# Side-chain changes in a nanobody against UPF0102 protein PvtlMGM1_1493

The binder, a nanobody, covers a surface of the Bacteroidales UPF0102 protein PvtlMGM1_1493 made up of the end of a helix, the loop that follows it, and neighbouring strands with a short connecting loop. All structures and binding effects described here, however plausible, are computed rather than measured.

Target sequence: MAEHNDFGQWGERVAADFLEQKGYGIMRRNWRFGHRDIDIIAVDRDTLVIAEVKTRAGNTLTEPETAVDSRKMRSLAMAANAFVKKHGIDAPIRFDIIAVTGASGGEYSINHIKDAFTPLPY

Starting binder: EVQLVESGGGLVQPGGSLRLSCAASGFLFRFHTMYWVRQAPGKGLEWVSEIDANGSSTKYPQSVRGRFTISRDNAKNTLYLQMNSLRPEDTAVYYCAKLLGEPSGELTDSDFDVRGQGTLVTVSS

Folding the sequences together gives this model.
Amino acid sequence: MAEHNDFGQWGERVAADFLEQKGYGIMRRNWRFGHRDIDIIAVDRDTLVIAEVKTRAGNTLTEPETAVDSRKMRSLAMAANAFVKKHGIDAPIRFDIIAVTGASGGEYSINHIKDAFTPLPY
Amino acid sequence: EVQLVESGGGLVQPGGSLRLSCAASGFLFRFHTMYWVRQAPGKGLEWVSEIDANGSSTKYPQSVRGRFTISRDNAKNTLYLQMNSLRPEDTAVYYCAKLLGEPSGELTDSDFDVRGQGTLVTVSS
Repeated sequence: MAEHNDFGQWGERVAADFLEQKGYGIMRRNWRFGHRDIDIIAVDRDTLVIAEVKTRAGNTLTEPETAVDSRKMRSLAMAANAFVKKHGIDAPIRFDIIAVTGASGGEYSINHIKDAFTPLPY
Repeated sequence: EVQLVESGGGLVQPGGSLRLSCAASGFLFRFHTMYWVRQAPGKGLEWVSEIDANGSSTKYPQSVRGRFTISRDNAKNTLYLQMNSLRPEDTAVYYCAKLLGEPSGELTDSDFDVRGQGTLVTVSS
């Protein structure tokens, strides 16, 4: 099993656990629509939350975790729309970033950026 | 605390009708696809209806299609099953359920996220 795949999977598990501890309901993890992926689909009260997980090792002096390029924003919006149509969900959608910094089995930190971006509609 | 509480079961003659209700609490009911499942005496769990979160899509197996109607009221957090033209084969304990994934084939206890205690429907002369 590749170490890079294990590290990303660890970061996603940490992010999902963090959201559950904050009272979110996890609906899906690693949901795929074609070649588009949503890392976490969750519910925060009345809002459907699409969370992008960014996992990195070690400390840095910079915090680029708010950057999501326009193609990724569009991809997430398309996948989120497909999910809500498939399941008949009528709710506002919020896009979050969860930055996990650290290592599996060691210390880590989480920066949860709510409403990190608003992708353009199609 | 997540709860599903079924009601409306009872004894009915063949050809009769019953309406089951399920009160949901402790989770955001309006975000979830909901199911009715049943278990006849000595038999396994059988899915009998599905409804998506806003009620726009319903599904039924052939054994009940045209006789059973699933519906929901998201403002009241309540799921319903209208059962018409009941047959002795419909005798079972009926459960309101939230499943972990989409059903494929026969259900086992491991397919359930949440299930109520059930309500007994007996169709007999």

Numbering runs sequentially along each chain and follows no antibody scheme. Each variant is made from the incumbent, the best design so far, and compared with it.

1. How is N54S expected to bind relative to the starting design? Likely worse. In the binder's CDR2, N54 lies against target G88, forming a hydrogen bond between backbones and another to the glycine's main chain. The variant cannot be placed reliably, but serine is probably too short to reproduce the amide's hold.

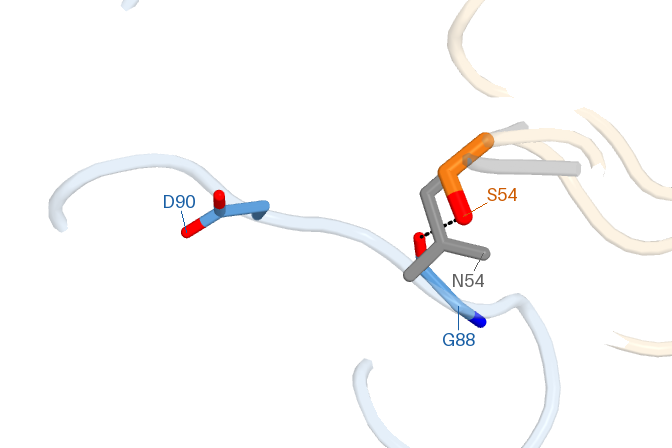
N54S is shown with the old side chain in gray, the new one in orange, and target G88 and D90 in blue. In every panel, a dashed line is a polar contact in that particular model; a bond that most other predictions lack is treated as absent in the text.

2. Is predicted binding lower or higher after R30E? Much lower. R30, in the binder's CDR1, forms a salt bridge with D46 in a target loop. No dependable pose emerges for the variant, though reversing the charge presumably turns attraction into repulsion.

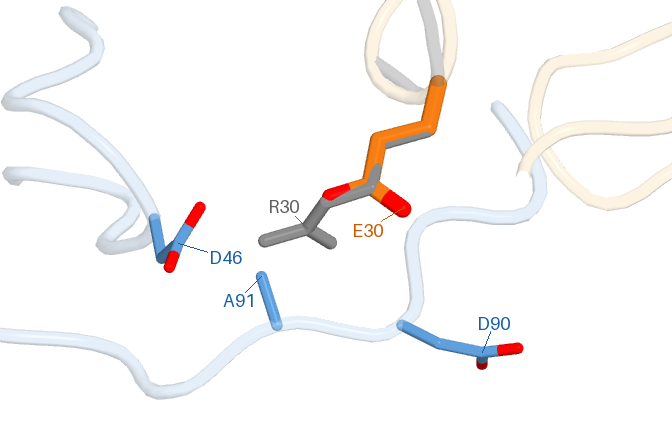
The R30E variant is laid onto the incumbent's pose, beside target D46, D90 and A91.

3. Should A53G bind worse than the incumbent? Yes, it is predicted to. Binder A53, in CDR2, makes a backbone hydrogen bond with target H87 and rests against I89. The variant's placement is uncertain. Glycine could make the same bond, but its flexibility may leave the loop less ready to do so.

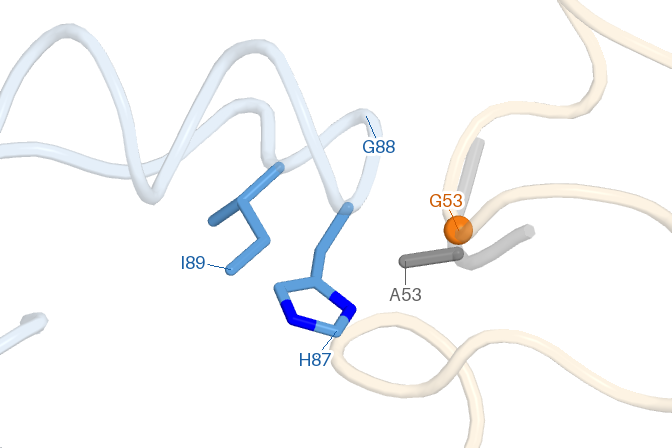
A53G is shown with target H87, G88 and I89.

4. Does R30D make a better binder? No, a far worse one is predicted. Aspartate cannot replace arginine's salt bridge to target D46, and the variant finds no clear pose. Both acids fare alike despite their different lengths, which points to charge as the cause.

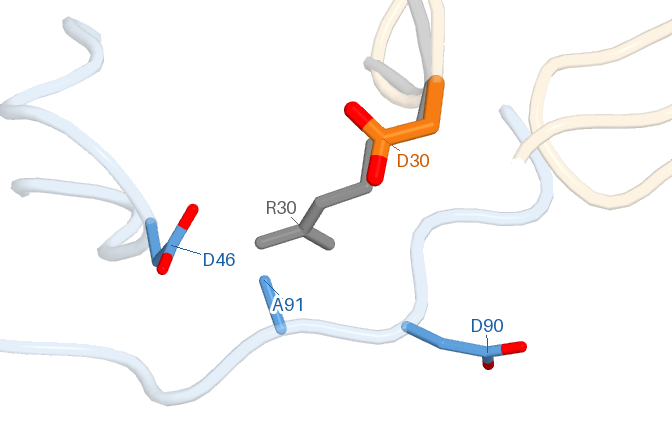
The R30D variant is overlaid on the incumbent's pose, near target D46, D90 and A91.

5. What is the expected effect of F31W on binding? It is likely impaired. Binder F31, in CDR1, sits in a hydrophobic patch formed by target V43, L48, I89 and A91. Tryptophan's contacts cannot be assigned with confidence, but its larger ring and polar NH may suit this patch less well.

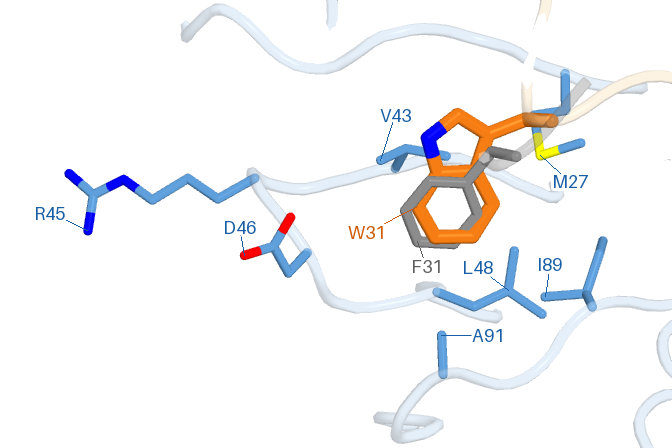
F31W is shown among target residues including V43, L48, I89 and A91.

6. Does modelled binding fall or rise with D52S? It rises, and this variant becomes the incumbent. In CDR2, D52 lies against target G88, whereas serine only grazes H87 and G88. Elsewhere, binder H32 gains contact with target M27 and binder E102 with target K86, while binder F31 loses target L48 and binder A53 loses target I89. Serine contributes little directly, so the benefit may come from removing a negative charge that has no partner at the interface.

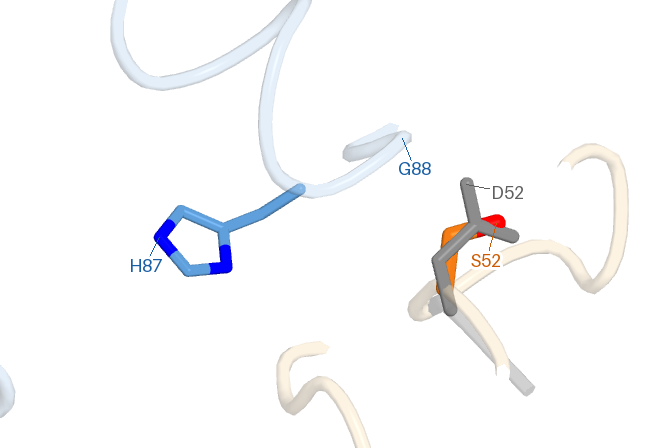
D52S is shown beside target H87 and G88.

7. Should L100Y weaken binding? No, it is predicted to stay about the same, and the change is not kept. At this CDR3 position, both leucine and tyrosine merely brush target R28, so the side chain seems to have little to act on.

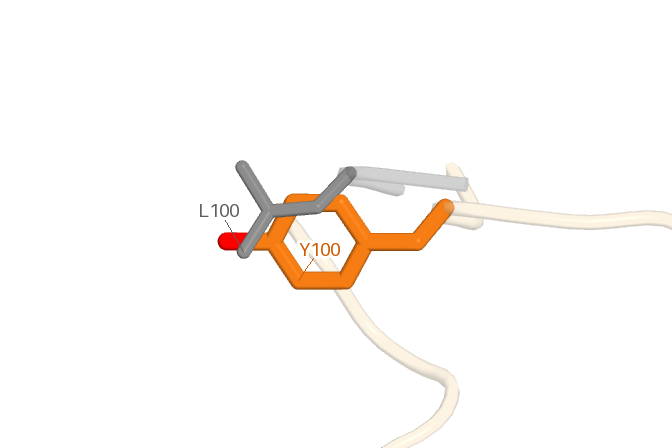
L100Y is shown with no target residue near enough to be drawn.

8. Does A53D improve the binder? No, computed binding is far worse. The backbone of binder A53 is hydrogen-bonded to that of target H87, at the end of the helix. The variant has no trustworthy pose, but so close an approach probably leaves little room for a carboxylate and the water it needs.

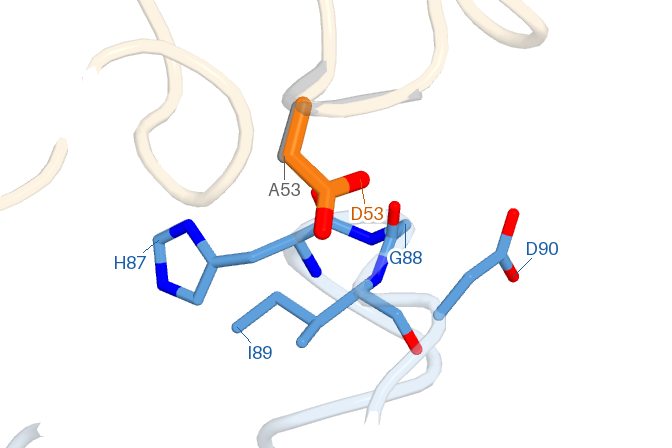
The A53D variant is laid onto the incumbent's pose, with target H87, G88, I89 and D90.

9. How is F31I expected to compare with the incumbent? It is likely comparable, and F31 stays. Phenylalanine touches target V43, D46, I89 and A91, of which isoleucine keeps V43 and I89. Binder A53 regains target I89, while binder L28 loses target V43 and binder R30 loses its bridge to D46. A branched hydrocarbon can apparently stand in for the ring. Since the bridge disappears at no net cost, the acids at binder position 30 probably did more harm than simply removing it.

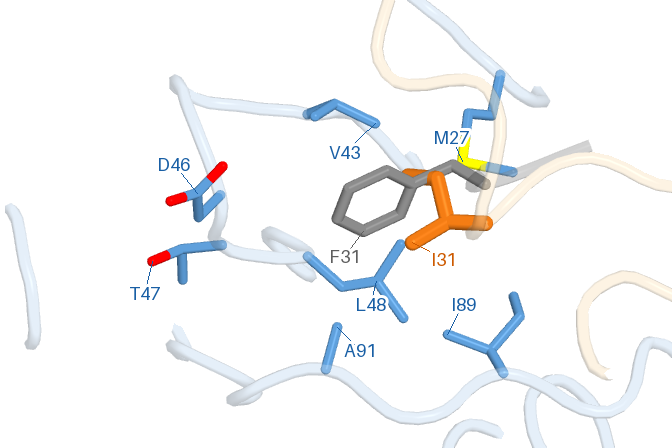
F31I is shown among target residues including V43, D46, I89 and A91.

10. Is predicted binding lower or higher after F31Y? Much lower. Phenylalanine's ring nestles against target V43, D46, I89 and A91, and tyrosine adds only a hydroxyl. The variant's pose is unresolved, but that group may be crowded or buried without a hydrogen-bond partner. The larger tryptophan cost less, albeit in an earlier design, which suggests that size is not the whole explanation.

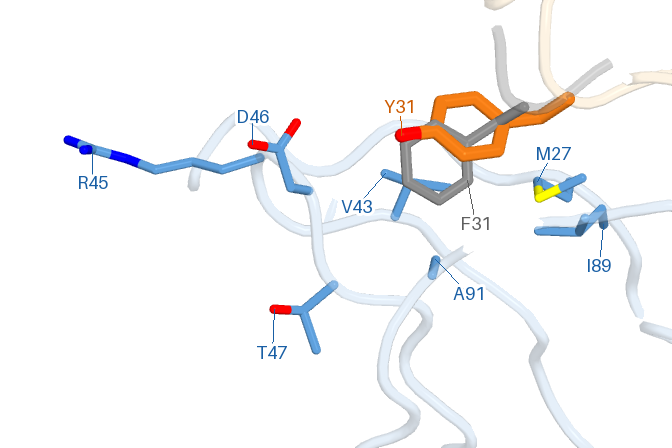
F31Y is shown with target residues including M27, V43, D46, I89 and A91.

11. Should E102L bind worse than the incumbent? Yes, weaker binding is predicted. E102, in the binder's CDR3, lies along K86 of the target helix and forms a salt bridge with it. Leucine instead settles against target R28 and R29, and this packing apparently fails to repay the lost charge pair.

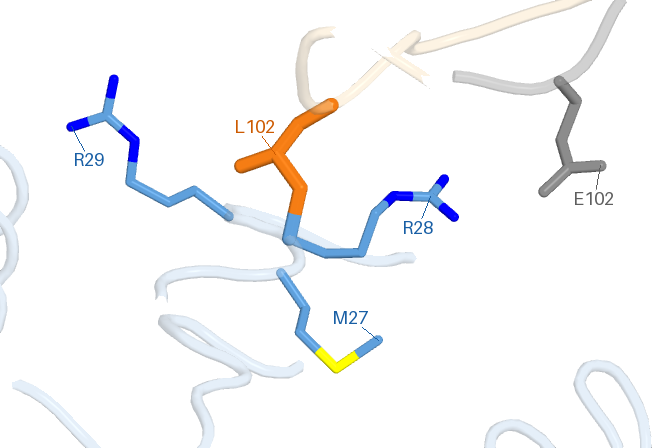
E102L is shown with the old binder laid onto the new pose, near target M27, R28 and R29.

12. Does T33H make a better binder? No, it is modelled as far worse. Binder T33, in CDR1, forms a hydrogen bond to target H87. Histidine can also form hydrogen bonds, but its ring is probably too bulky for the same geometry, although there is no reliable pose to confirm this.

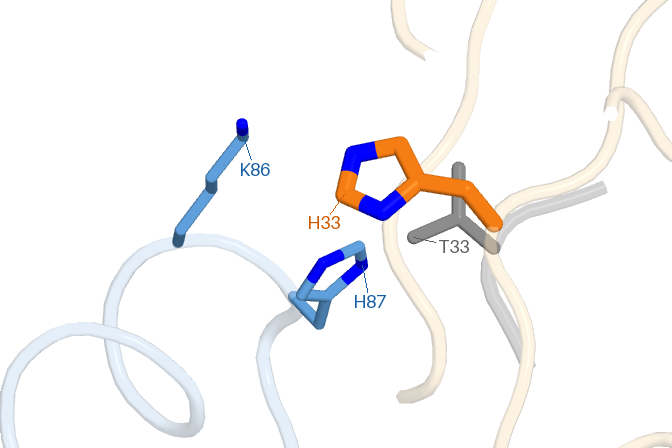
T33H is shown next to target K86 and H87.

13. What binding outcome is expected from A53H? It is likely severely impaired. The variant cannot be positioned with confidence, but a ring here may push apart the backbones of binder residue 53 and target H87. Alanine outperforms glycine, aspartate and histidine, plausibly because it restrains the loop while taking up little space.

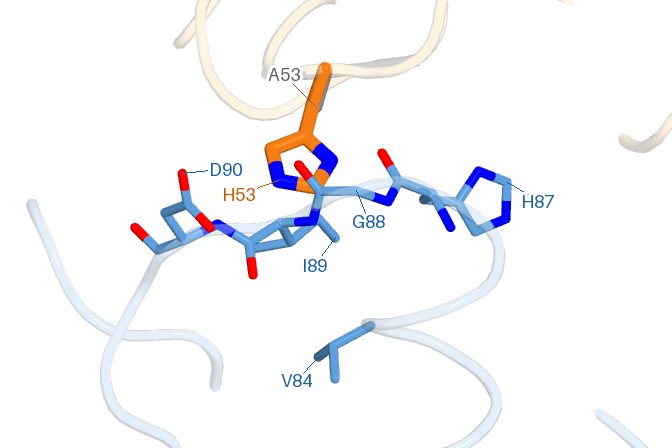
The A53H variant is overlaid on the incumbent's pose, with target V84, H87, G88, I89 and D90.

14. Is computed binding lower or higher after L28K? Higher, and the change joins D52S in the incumbent. Leucine at this CDR1 position contacts target V43. Lysine keeps that contact and also reaches target R45, while binder F31 regains target L48. Its long hydrocarbon stem may replace leucine's packing while the charged tip stays in water. R45 is also positive, so that contact is no salt bridge.

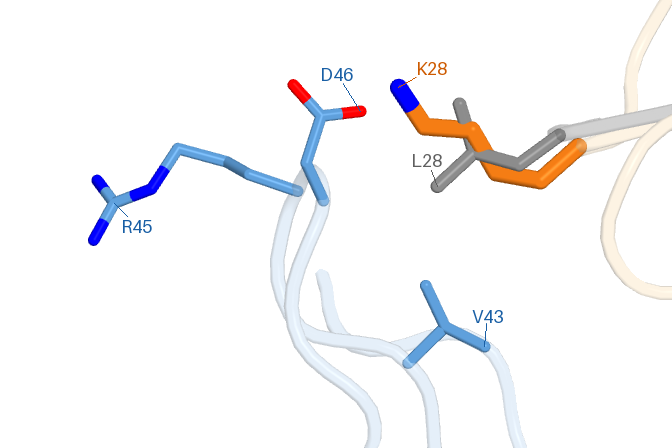
L28K is shown with target V43, R45 and D46.

15. Should L99A weaken binding? No, it is predicted to strengthen it, and the change is carried forward. Neither residue at this CDR3 position keeps a lasting contact with the target, yet its neighbours gain some. Binder G101 and P103 form backbone hydrogen bonds to target R28 and K86, respectively, and binder E102 meets target W31. Binder K28 loses target R45. The effect appears indirect, with the smaller side chain perhaps letting CDR3 settle closer.

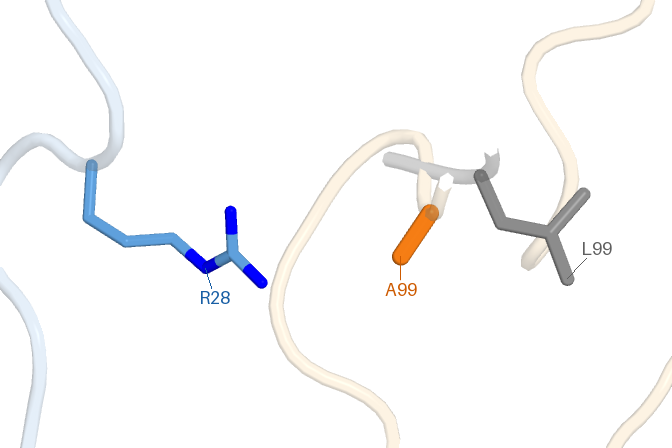
L99A is shown with target R28.

16. Does F31N improve the binder? No, predicted binding is far worse. Binder F31 now touches target M27, V43, D46, L48, I89 and A91. The variant's contacts remain uncertain, but a small polar amide would be expected to fill this largely hydrophobic site poorly and to shed water for little return.

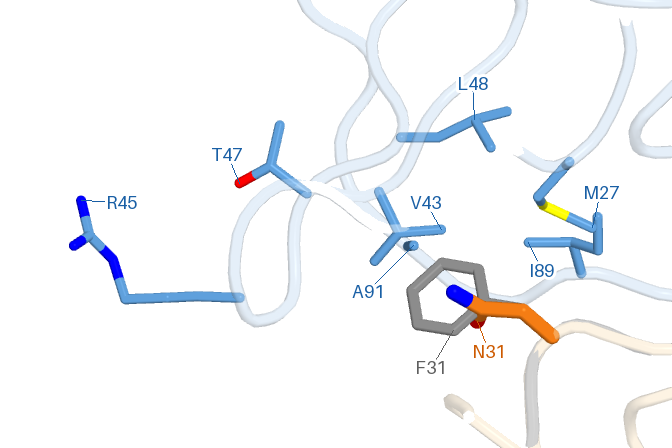
The F31N variant is laid onto the incumbent's pose, among target residues including M27, V43, L48, I89 and A91.

17. How is S52K expected to bind relative to the incumbent? Likely about as well, so serine stays. Where serine only skims target H87 and G88, lysine lies along K86, H87 and G88 and forms a hydrogen bond to the backbone of K85. The cost of ordering a flexible chain may cancel these gains. Its tolerance also suggests that aspartate's drawback here was charge rather than size.

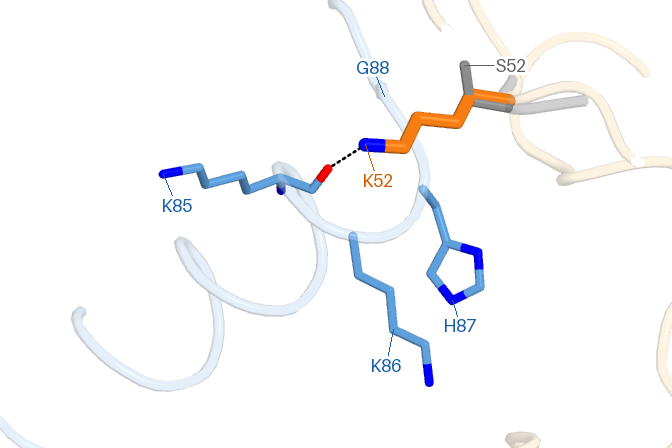
S52K is shown beside target K85, K86, H87 and G88.

The best design overall is L28K+D52S+L99A. It is predicted to bind far better than the start, and its interface is modelled with confidence.

Final binder: EVQLVESGGGLVQPGGSLRLSCAASGFKFRFHTMYWVRQAPGKGLEWVSEISANGSSTKYPQSVRGRFTISRDNAKNTLYLQMNSLRPEDTAVYYCAKALGEPSGELTDSDFDVRGQGTLVTVSS

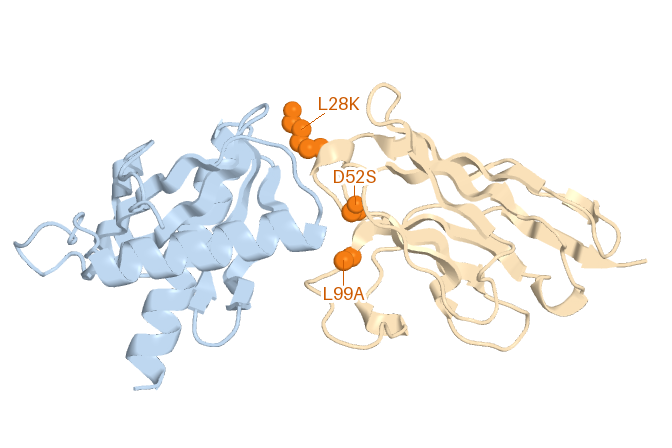
The whole final complex is shown with the target in pale blue, the binder in pale orange, and the side chains changed by L28K+D52S+L99A as orange spheres.

In the binder's CDR1, the predictions favor a nonpolar side chain of moderate size at position 31, phenylalanine or isoleucine, on the patch around target V43 and I89. Around it they favor lysine at 28 against target V43, arginine at 30 facing target D46 and the backbone of D90, and threonine at 33 bonding to target H87.

In CDR2, they favor alanine at 53 and asparagine at 54 to hold the backbone of target H87 and G88, with serine or lysine at 52. In CDR3, they favor glutamate at 102, which in the final model pairs with target R28 and K86, and the small alanine at 99, which appears to help the loop engage. Position 100 accepts leucine or tyrosine.

They argue against acids at binder positions 30, 52 and 53, tryptophan and especially tyrosine or asparagine at 31, histidine at 33 or 53, glycine at 53, serine at 54 and leucine at 102.